Engineer: The target is the ribosome association toxin RatA from Limnohabitans.

Target sequence: MFKRDFLKICSWLLALAYVCLSNAHAQSQDFNVKVDVAQQGAVFHTQASFYLPLNGCQAYKYITDYDVAKSIPGVIESTTTRIDARKARVERVMQERILMFPIKMHAVLEFTETPGQGTDFVQISGEAKSYKGAWRLETDANGTLFKYRAESEPDSVFPKAVIEYFIKNRVKSSFEAMAKAGAERAKQPC

Starting minibinder sequence: NDMSDEEADALVREAETLPMPGFLLEGIKEAAQKVKDADPDEDDEEVKRDAKQAQIIVAPMKKENQ

Structure prediction before any mutation:
């Protein structure tokens, strides 16, 4: 009884002090994550951007670290195979459950890298009828703007309005997580 | 907060007016029934997740149908 009450008091005081200091500074970050999804026929066009306090070298190293996808909820496997100095293949398995329906998606994406500038990718196999896109980096004195665009034609029994909503929300949440993790790369010299 | 029983019933009635596949409507009905069957004092993550997903599905269908 006495030991438990004493530990609760001490732990509470320590936790409060830590939270106050952390919240005052660490929670002010805003990466301006923007996402737009538009449907054109059977094809969904996605555009997104976010801004990180990274120089061009740090930004390029981050966007070519494809293993970051393993930290995104729903990604259960991500395996990168280097093809050559400019090209990588990323095999990705995603699993989601929508209501009572398990949905497992497998894709192999091929990334072509343009050093310091970005990547282009295309699905070479997978569940979508087509999926391709690009990353572009725009660096200034204070940081780097990460720009994403993609075109996808899903092969799904879900209504298109539902698909559009899931794409927008998946991209938004993924890029918020990616931006938060990427901001930590400012601590790593390039 | 969490979805109430009345909110669950309203979601199903709304979904029944929308042009969605039968399997999807059945999934929404199951999610809504889980809300109604749950003890309101219990914190069931699966019930909350399914209810949220049902709301996410119905909202876009309303926009498309308008």
């Amino acid at each position: 009884m006495f030991k438990r009450d004493f530990l609760k008091i001490c732990s509470w005081l320590l936790a409060l002090a830590y939270v106050c200091l952390s919240n005052a500074h660490a929670q002010s970050q805003d990466f301006n994550v923007k996402v737009d999804v538009a449907q054109q026929g059977a094809v969904f066009h996605t555009q997104a951007s976010f801004y990180l306090p990274l120089n061009g070298c740090q930004a390029y190293k981050y966007i070519t670290d494809y293993d970051v996808a393993k930290s995104i909820p729903g990604v259960i496997e991500s395996t990168t195979t280097r093809i050559d100095a400019r090209k990588a293949r990323v095999e990705r398995v995603m699993q989601e459950r929508i209501l009572m329906f398990p949905i497992k998606m497998h894709a192999v994406l091929e990334f072509t890298e343009t050093p310091g500038q970005g990547t282009d990718f295309v699905q070479i196999s997978g569940e979508a009828k087509s999926y391709k896109g690009a990353w572009r980096l725009e660096t200034d004195a204070n940081g780097t703007l990460f720009k994403y665009r993609a075109e996808s034609e899903p092969d799904s029994v879900f209504p298109k309005a539902v698909i559009e909503y899931f794409i927008k929300n998946r991209v938004k949440s993924s890029f918020e997580a990616m931006a938060k993790a990427g901001a930590e790369r400012a601590k790593q010299p390039c | 907060n969490d979805m109430s029983d009345e909110e669950a019933d309203a979601l199903v009635r709304e979904a029944e007016t929308l042009p969605m596949p039968g399997f999807l409507l059945e999934g929404i009905k199951e999610a809504a029934q889980k809300v109604k069957d749950a003890d309101p004092d219990e914190d069931d993550e699966e019930v909350k997740r399914d209810a949220k997903q049902a709301q996410i599905i119905v909202a876009p269908m309303k926009k498309e149908n308008q």

Analyst: Structures and outcomes here are computed rather than measured, with each effect drawn from comparing predicted interfaces.

Engineer: Will the target be bound less tightly after the binder substitutions G27M and E64M?

Analyst: Yes, less tightly in the prediction, so the starting sequence remains the working design. G27, in helix 2, only grazes target L99, M100 and F101, while E64, in helix 3, rests against target A161. The variant has no reliable pose. Methionine may crowd the space glycine leaves open.

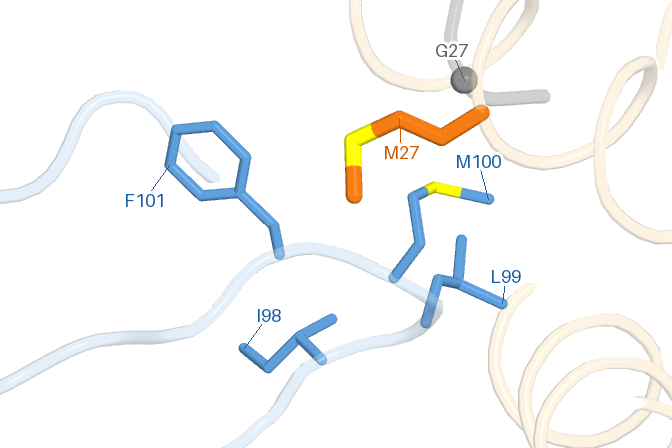
G27M, with the old residue gray, the new one orange, and target I98, L99, M100 and F101 blue. Here and below, any dashes link polar atoms that lie close in one sampled model; the description keeps to bonds found in a majority of the models.

Engineer: What is the net effect of L24F, D50Q and P60M?

Analyst: A predicted gain in binding, and this becomes the working design. F24 keeps target F158 but loses P159. Q50 adds target M100 to L99, and M60 adds target V162 to A161 and Y165. Binder R49 also gains hydrogen bonds to the target backbone at R97 and L99. Removing a charge beside nonpolar residues and a proline from a helix could both help.

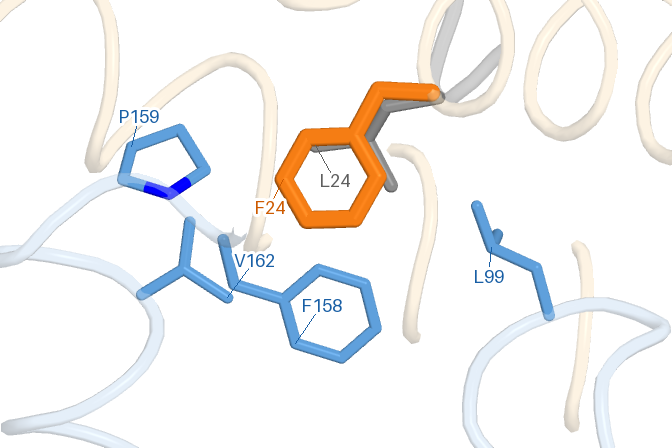
L24F beside target L99, F158, P159 and V162.

Engineer: Does the design bind better with P21L, G27I and Q53L?

Analyst: No, it is predicted to bind far worse. P21 and G27 make only glancing contacts, but Q53 hydrogen-bonds to the target backbone at R97 and L99. A leucine side chain cannot do that, which may contribute, though the variant cannot be placed with confidence.

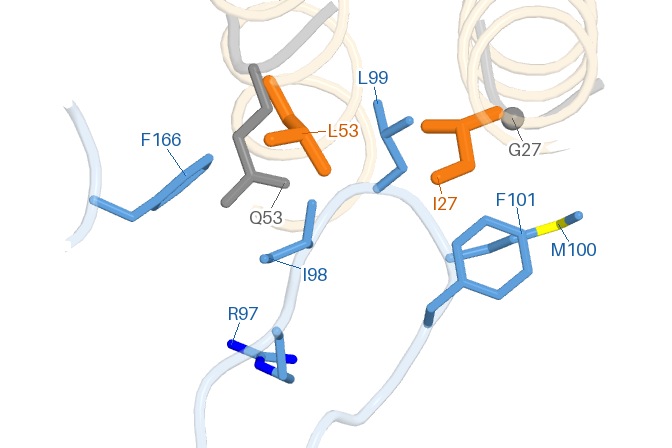
Q53L and G27I laid onto the earlier pose, near target R97 through F101 and F166.

Engineer: Is binding gained or reduced with Q50L and M60L?

Analyst: Gained, by prediction, and both are carried forward. L50 keeps target L99 and M100, plausibly suiting these oily neighbours better than glutamine. L60 retains target Y165 but loses A161 and V162. Elsewhere, binder F24 reaches target L99, binder K34 reaches target M100, and binder Q53 trades target I98 for F166.

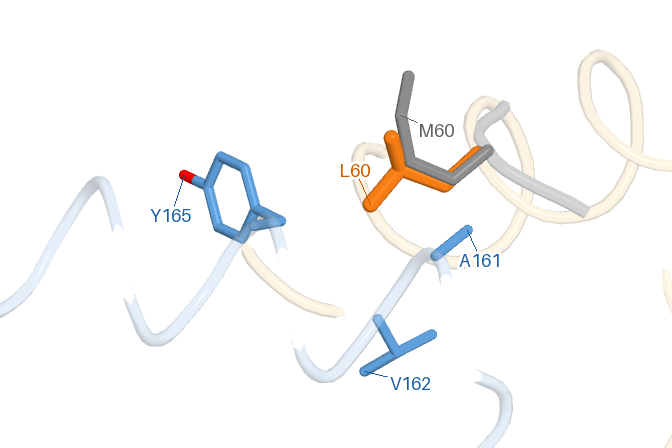
M60L near target A161, V162 and Y165, with the old binder laid onto the new pose.

Engineer: Will the target be held less tightly after G27A, R49E and L50D?

Analyst: Yes, far less tightly as modelled. A27 contacts target L99 and F101, and D50 forms a salt bridge with target R97 while losing M100. E49 makes no lasting contact. Although R49 carries the same charge as nearby target R97, its backbone hydrogen bonds may outweigh that repulsion.

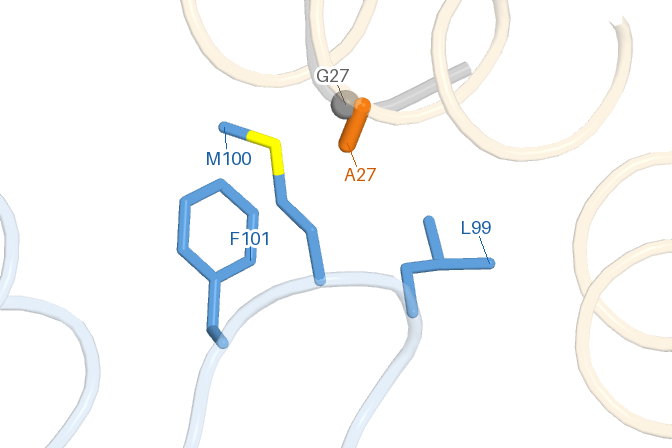
G27A beside target L99, M100 and F101.

Engineer: What is the net effect when the working design takes A31I, K34L and R49V?

Analyst: A large predicted loss in binding. Beforehand, A31 brushes target L99 and M100, and K34 lies against target M100. No dependable pose shows the new contacts, but valine's side chain cannot replace the hydrogen bonds of R49.

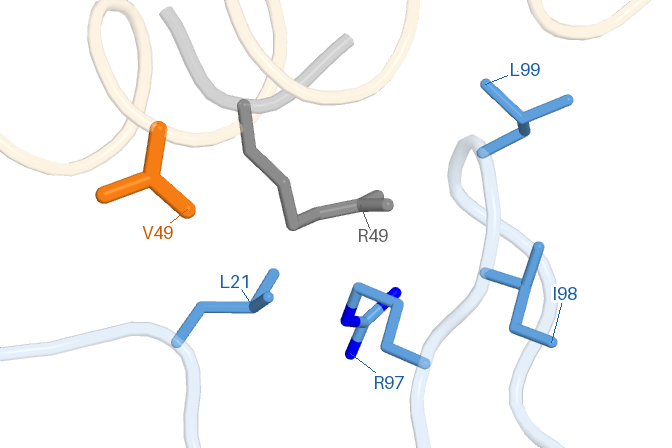
R49V near target L21, R97, I98 and L99.

Engineer: Is the target bound better with A31L and M61F?

Analyst: No, the computed binding is far worse. L31 only skims target M100, while F61 keeps target P159 and adds V162. Binder F23 loses target V157, and binder F24 exchanges target L99 and P159 for I98. The extra bulk may disturb how helix 2 sits.

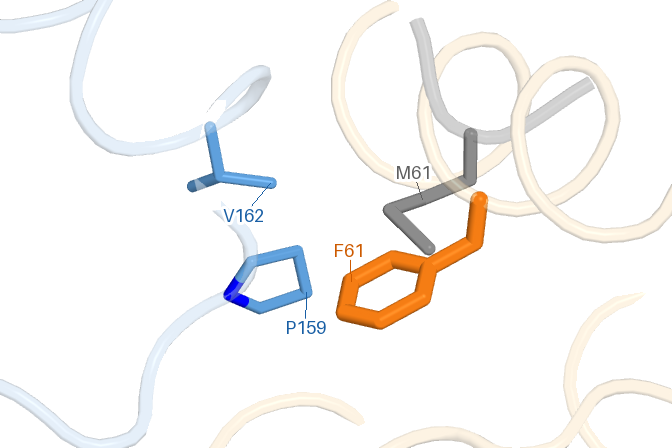
M61F beside target P159 and V162.

Engineer: Do R49V and Q53L increase or reduce binding?

Analyst: They sharply reduce predicted binding, leaving no trustworthy pose. Both original residues hydrogen-bond to the target backbone at R97 and L99. Exposed backbone needs polar partners even amid hydrophobic side chains, which probably makes this pair a poor match.

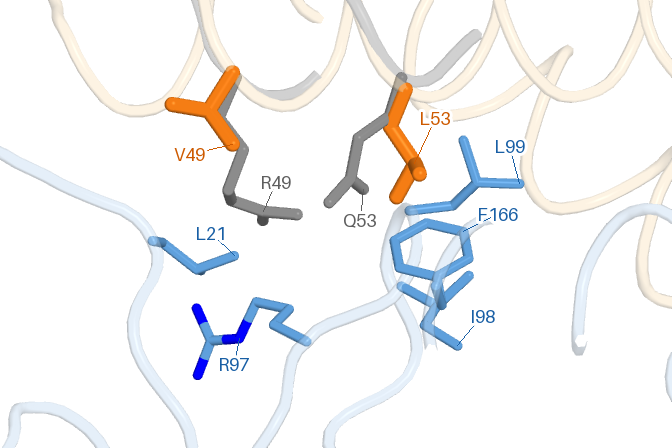
Q53L and R49V laid onto the earlier pose, near target R97, I98, L99 and F166.

Engineer: Will binding be less tight after G27D and I28W?

Analyst: Yes, it is expected to be far less tight. Both positions go from faint to firm contact: D27 meets target L99, M100 and F101 and hydrogen-bonds to the M100 backbone, while W28 meets target L99. Binder I57 loses target V162. Partly burying aspartate's charge may cost more than the new contacts return.

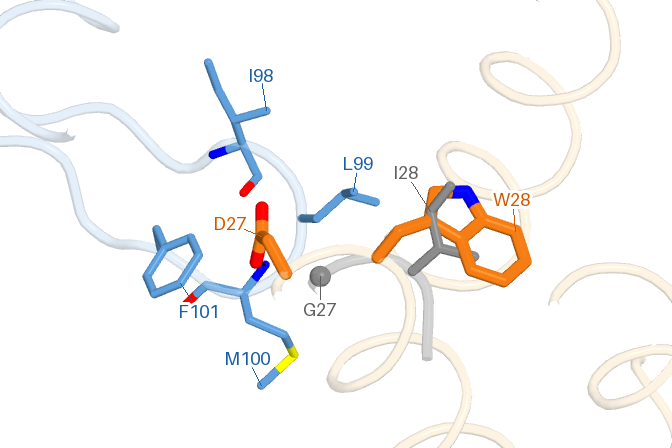
G27D and I28W beside target I98, L99, M100 and F101.

Engineer: What net effect do I28V and R49S have?

Analyst: A large loss in modelled binding, with the variant's placement uncertain. I28 scarcely reaches target L99, so R49S seems the likelier cause. Serine can form hydrogen bonds, but is probably too short to reach the target backbone.

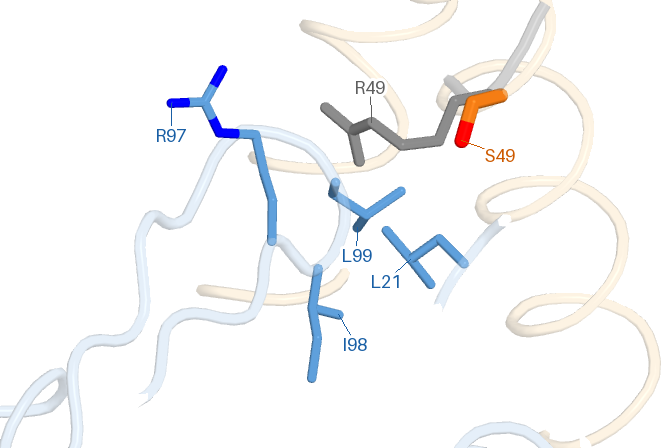
R49S laid onto the earlier pose, near target L21, R97, I98 and L99.

Engineer: Does the design bind better with R49E and L50N?

Analyst: No, far worse in the prediction. E49 loses arginine's backbone bonds and forms no steady pairing with target R97, despite their opposite charges. N50 only grazes target R97 and L99, giving up leucine's packing against L99 and M100. Either loss could matter.

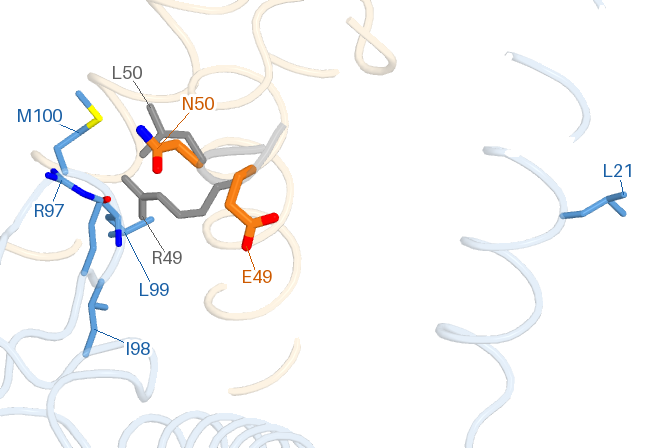
R49E and L50N near target R97, I98, L99 and M100.

Engineer: Is binding gained or reduced with G27A and I28V?

Analyst: Greatly reduced, as computed. A27 presses against target M100 and F101, and V28 loses its light touch on target L99. Binder F24 loses target L99, binder K34 loses target M100, and binder E46 loses its salt bridge to target R97. Even a methyl group at 27 may displace this target segment, though I28V could also be responsible.

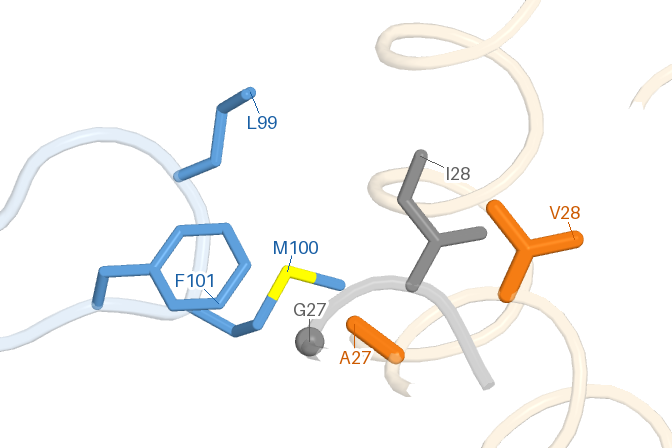
G27A and I28V beside target L99, M100 and F101.

Engineer: Will the target be bound less tightly after P21W, E30Y and M61Y?

Analyst: Yes, the predicted hold is far weaker. W21, in a binder loop, settles against target V157 and F158. Y30 and Y61 simply retain target M100 and P159, respectively. Binder F23, F24 and K34 lose target V157, L99 and M100, respectively, so the new rings may disrupt existing packing.

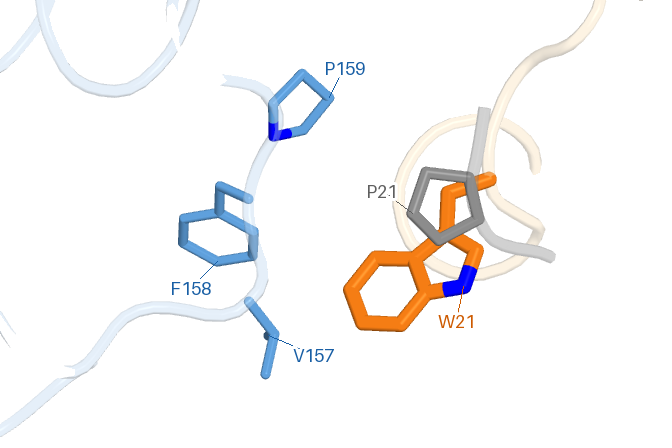
P21W beside target V157, F158 and P159.

Engineer: What is the net effect of L50D and L60P?

Analyst: A large predicted loss in binding, with no reliable pose. These starting residues replace leucines that contact target L99, M100 and Y165. Aspartate probably suits that nonpolar surface poorly, and proline may distort helix 3.

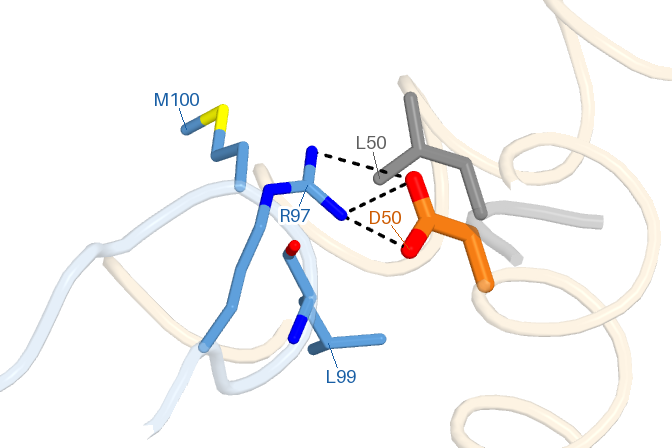
L50D near target R97, L99 and M100.

Engineer: Is binding better with F23M and R49I?

Analyst: No, it is expected to be far worse, and the pose is unresolved. F23 nestles among target F6, F101, V157 and F158, a largely aromatic patch that flexible methionine may fill less well. Isoleucine also lacks arginine's hydrogen-bonding groups, so the effects cannot be separated.

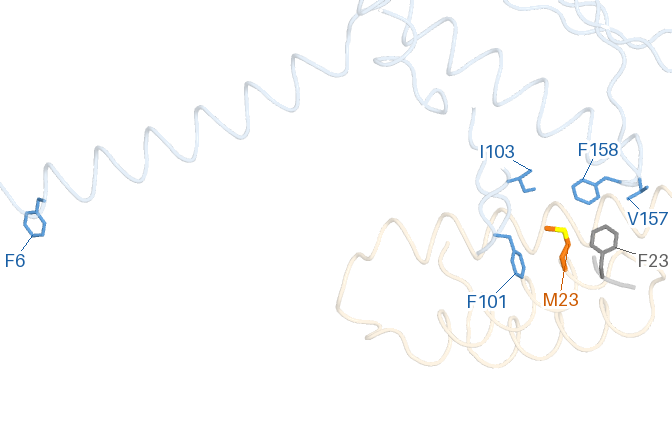
F23M among target F6, F101, I103, V157 and F158.

Engineer: Is binding gained or reduced with R49K and E64D?

Analyst: Much reduced in the prediction, although both charges are preserved. D64 keeps target A161, but K49 has no stable contact. This suggests that position 49 depends on arginine's reach and branched hydrogen-bonding group, beyond its positive charge.

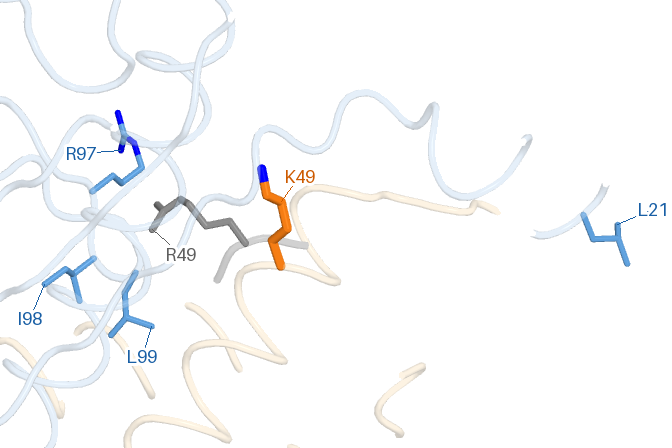
R49K near target L21, R97, I98 and L99.

Engineer: Will the target be held less tightly after F24L and E64K?

Analyst: No, more tightly as modelled, and both are kept. L24 retains target F158 and P159 but loses L99 and V162, while K64 leaves target A161. Binder P21 gains target P159, and binder L60 gains target V162. The contacts do not clearly explain the improvement.

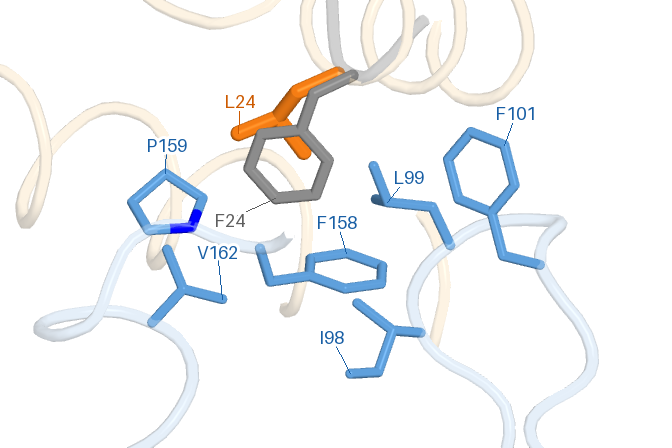
F24L near target L99, F158, P159 and V162.

Engineer: Which design is best overall?

Analyst: This working design, which differs from the start by D50L, P60L and E64K. It is predicted to bind far better than the start, with a confidently modelled interface.

Final sequence: NDMSDEEADALVREAETLPMPGFLLEGIKEAAQKVKDADPDEDDEEVKRLAKQAQIIVALMKKKNQ

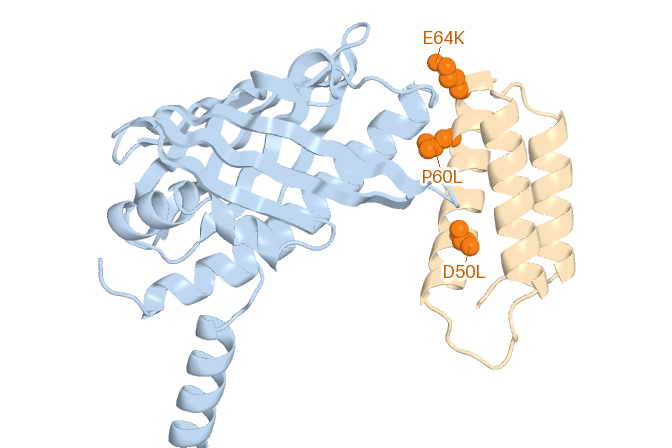
The final complex, with the target pale blue, the binder pale orange, and the side chains of D50L, P60L and E64K as orange spheres.

Engineer: What does this target want from a binder?

Analyst: The predictions favor hydrophobic packing around a polar anchor. Binder R49 and Q53 hydrogen-bond to the target backbone at R97 and L99, and acidic E46 pairs with target R97. Along binder helix 3, nonpolar L50, I56, I57, L60 and M61 cover target L99, M100, P159, V162, Y165 and F166. Binder P21, aromatic F23 and L24 meet target F101 and the V157 to P159 loop, while the long side chains of binder E30 and K34 lie against target M100.

Substitutions always come in groups here, so preferences at single positions are inferences. The predictions favor keeping glycine at 27, arginine at 49, glutamine at 53 and leucine at 50 and 60. They disfavor short polar residues at 50, proline at 60, and added bulk at 21, 31 or 61, even where it creates new contacts.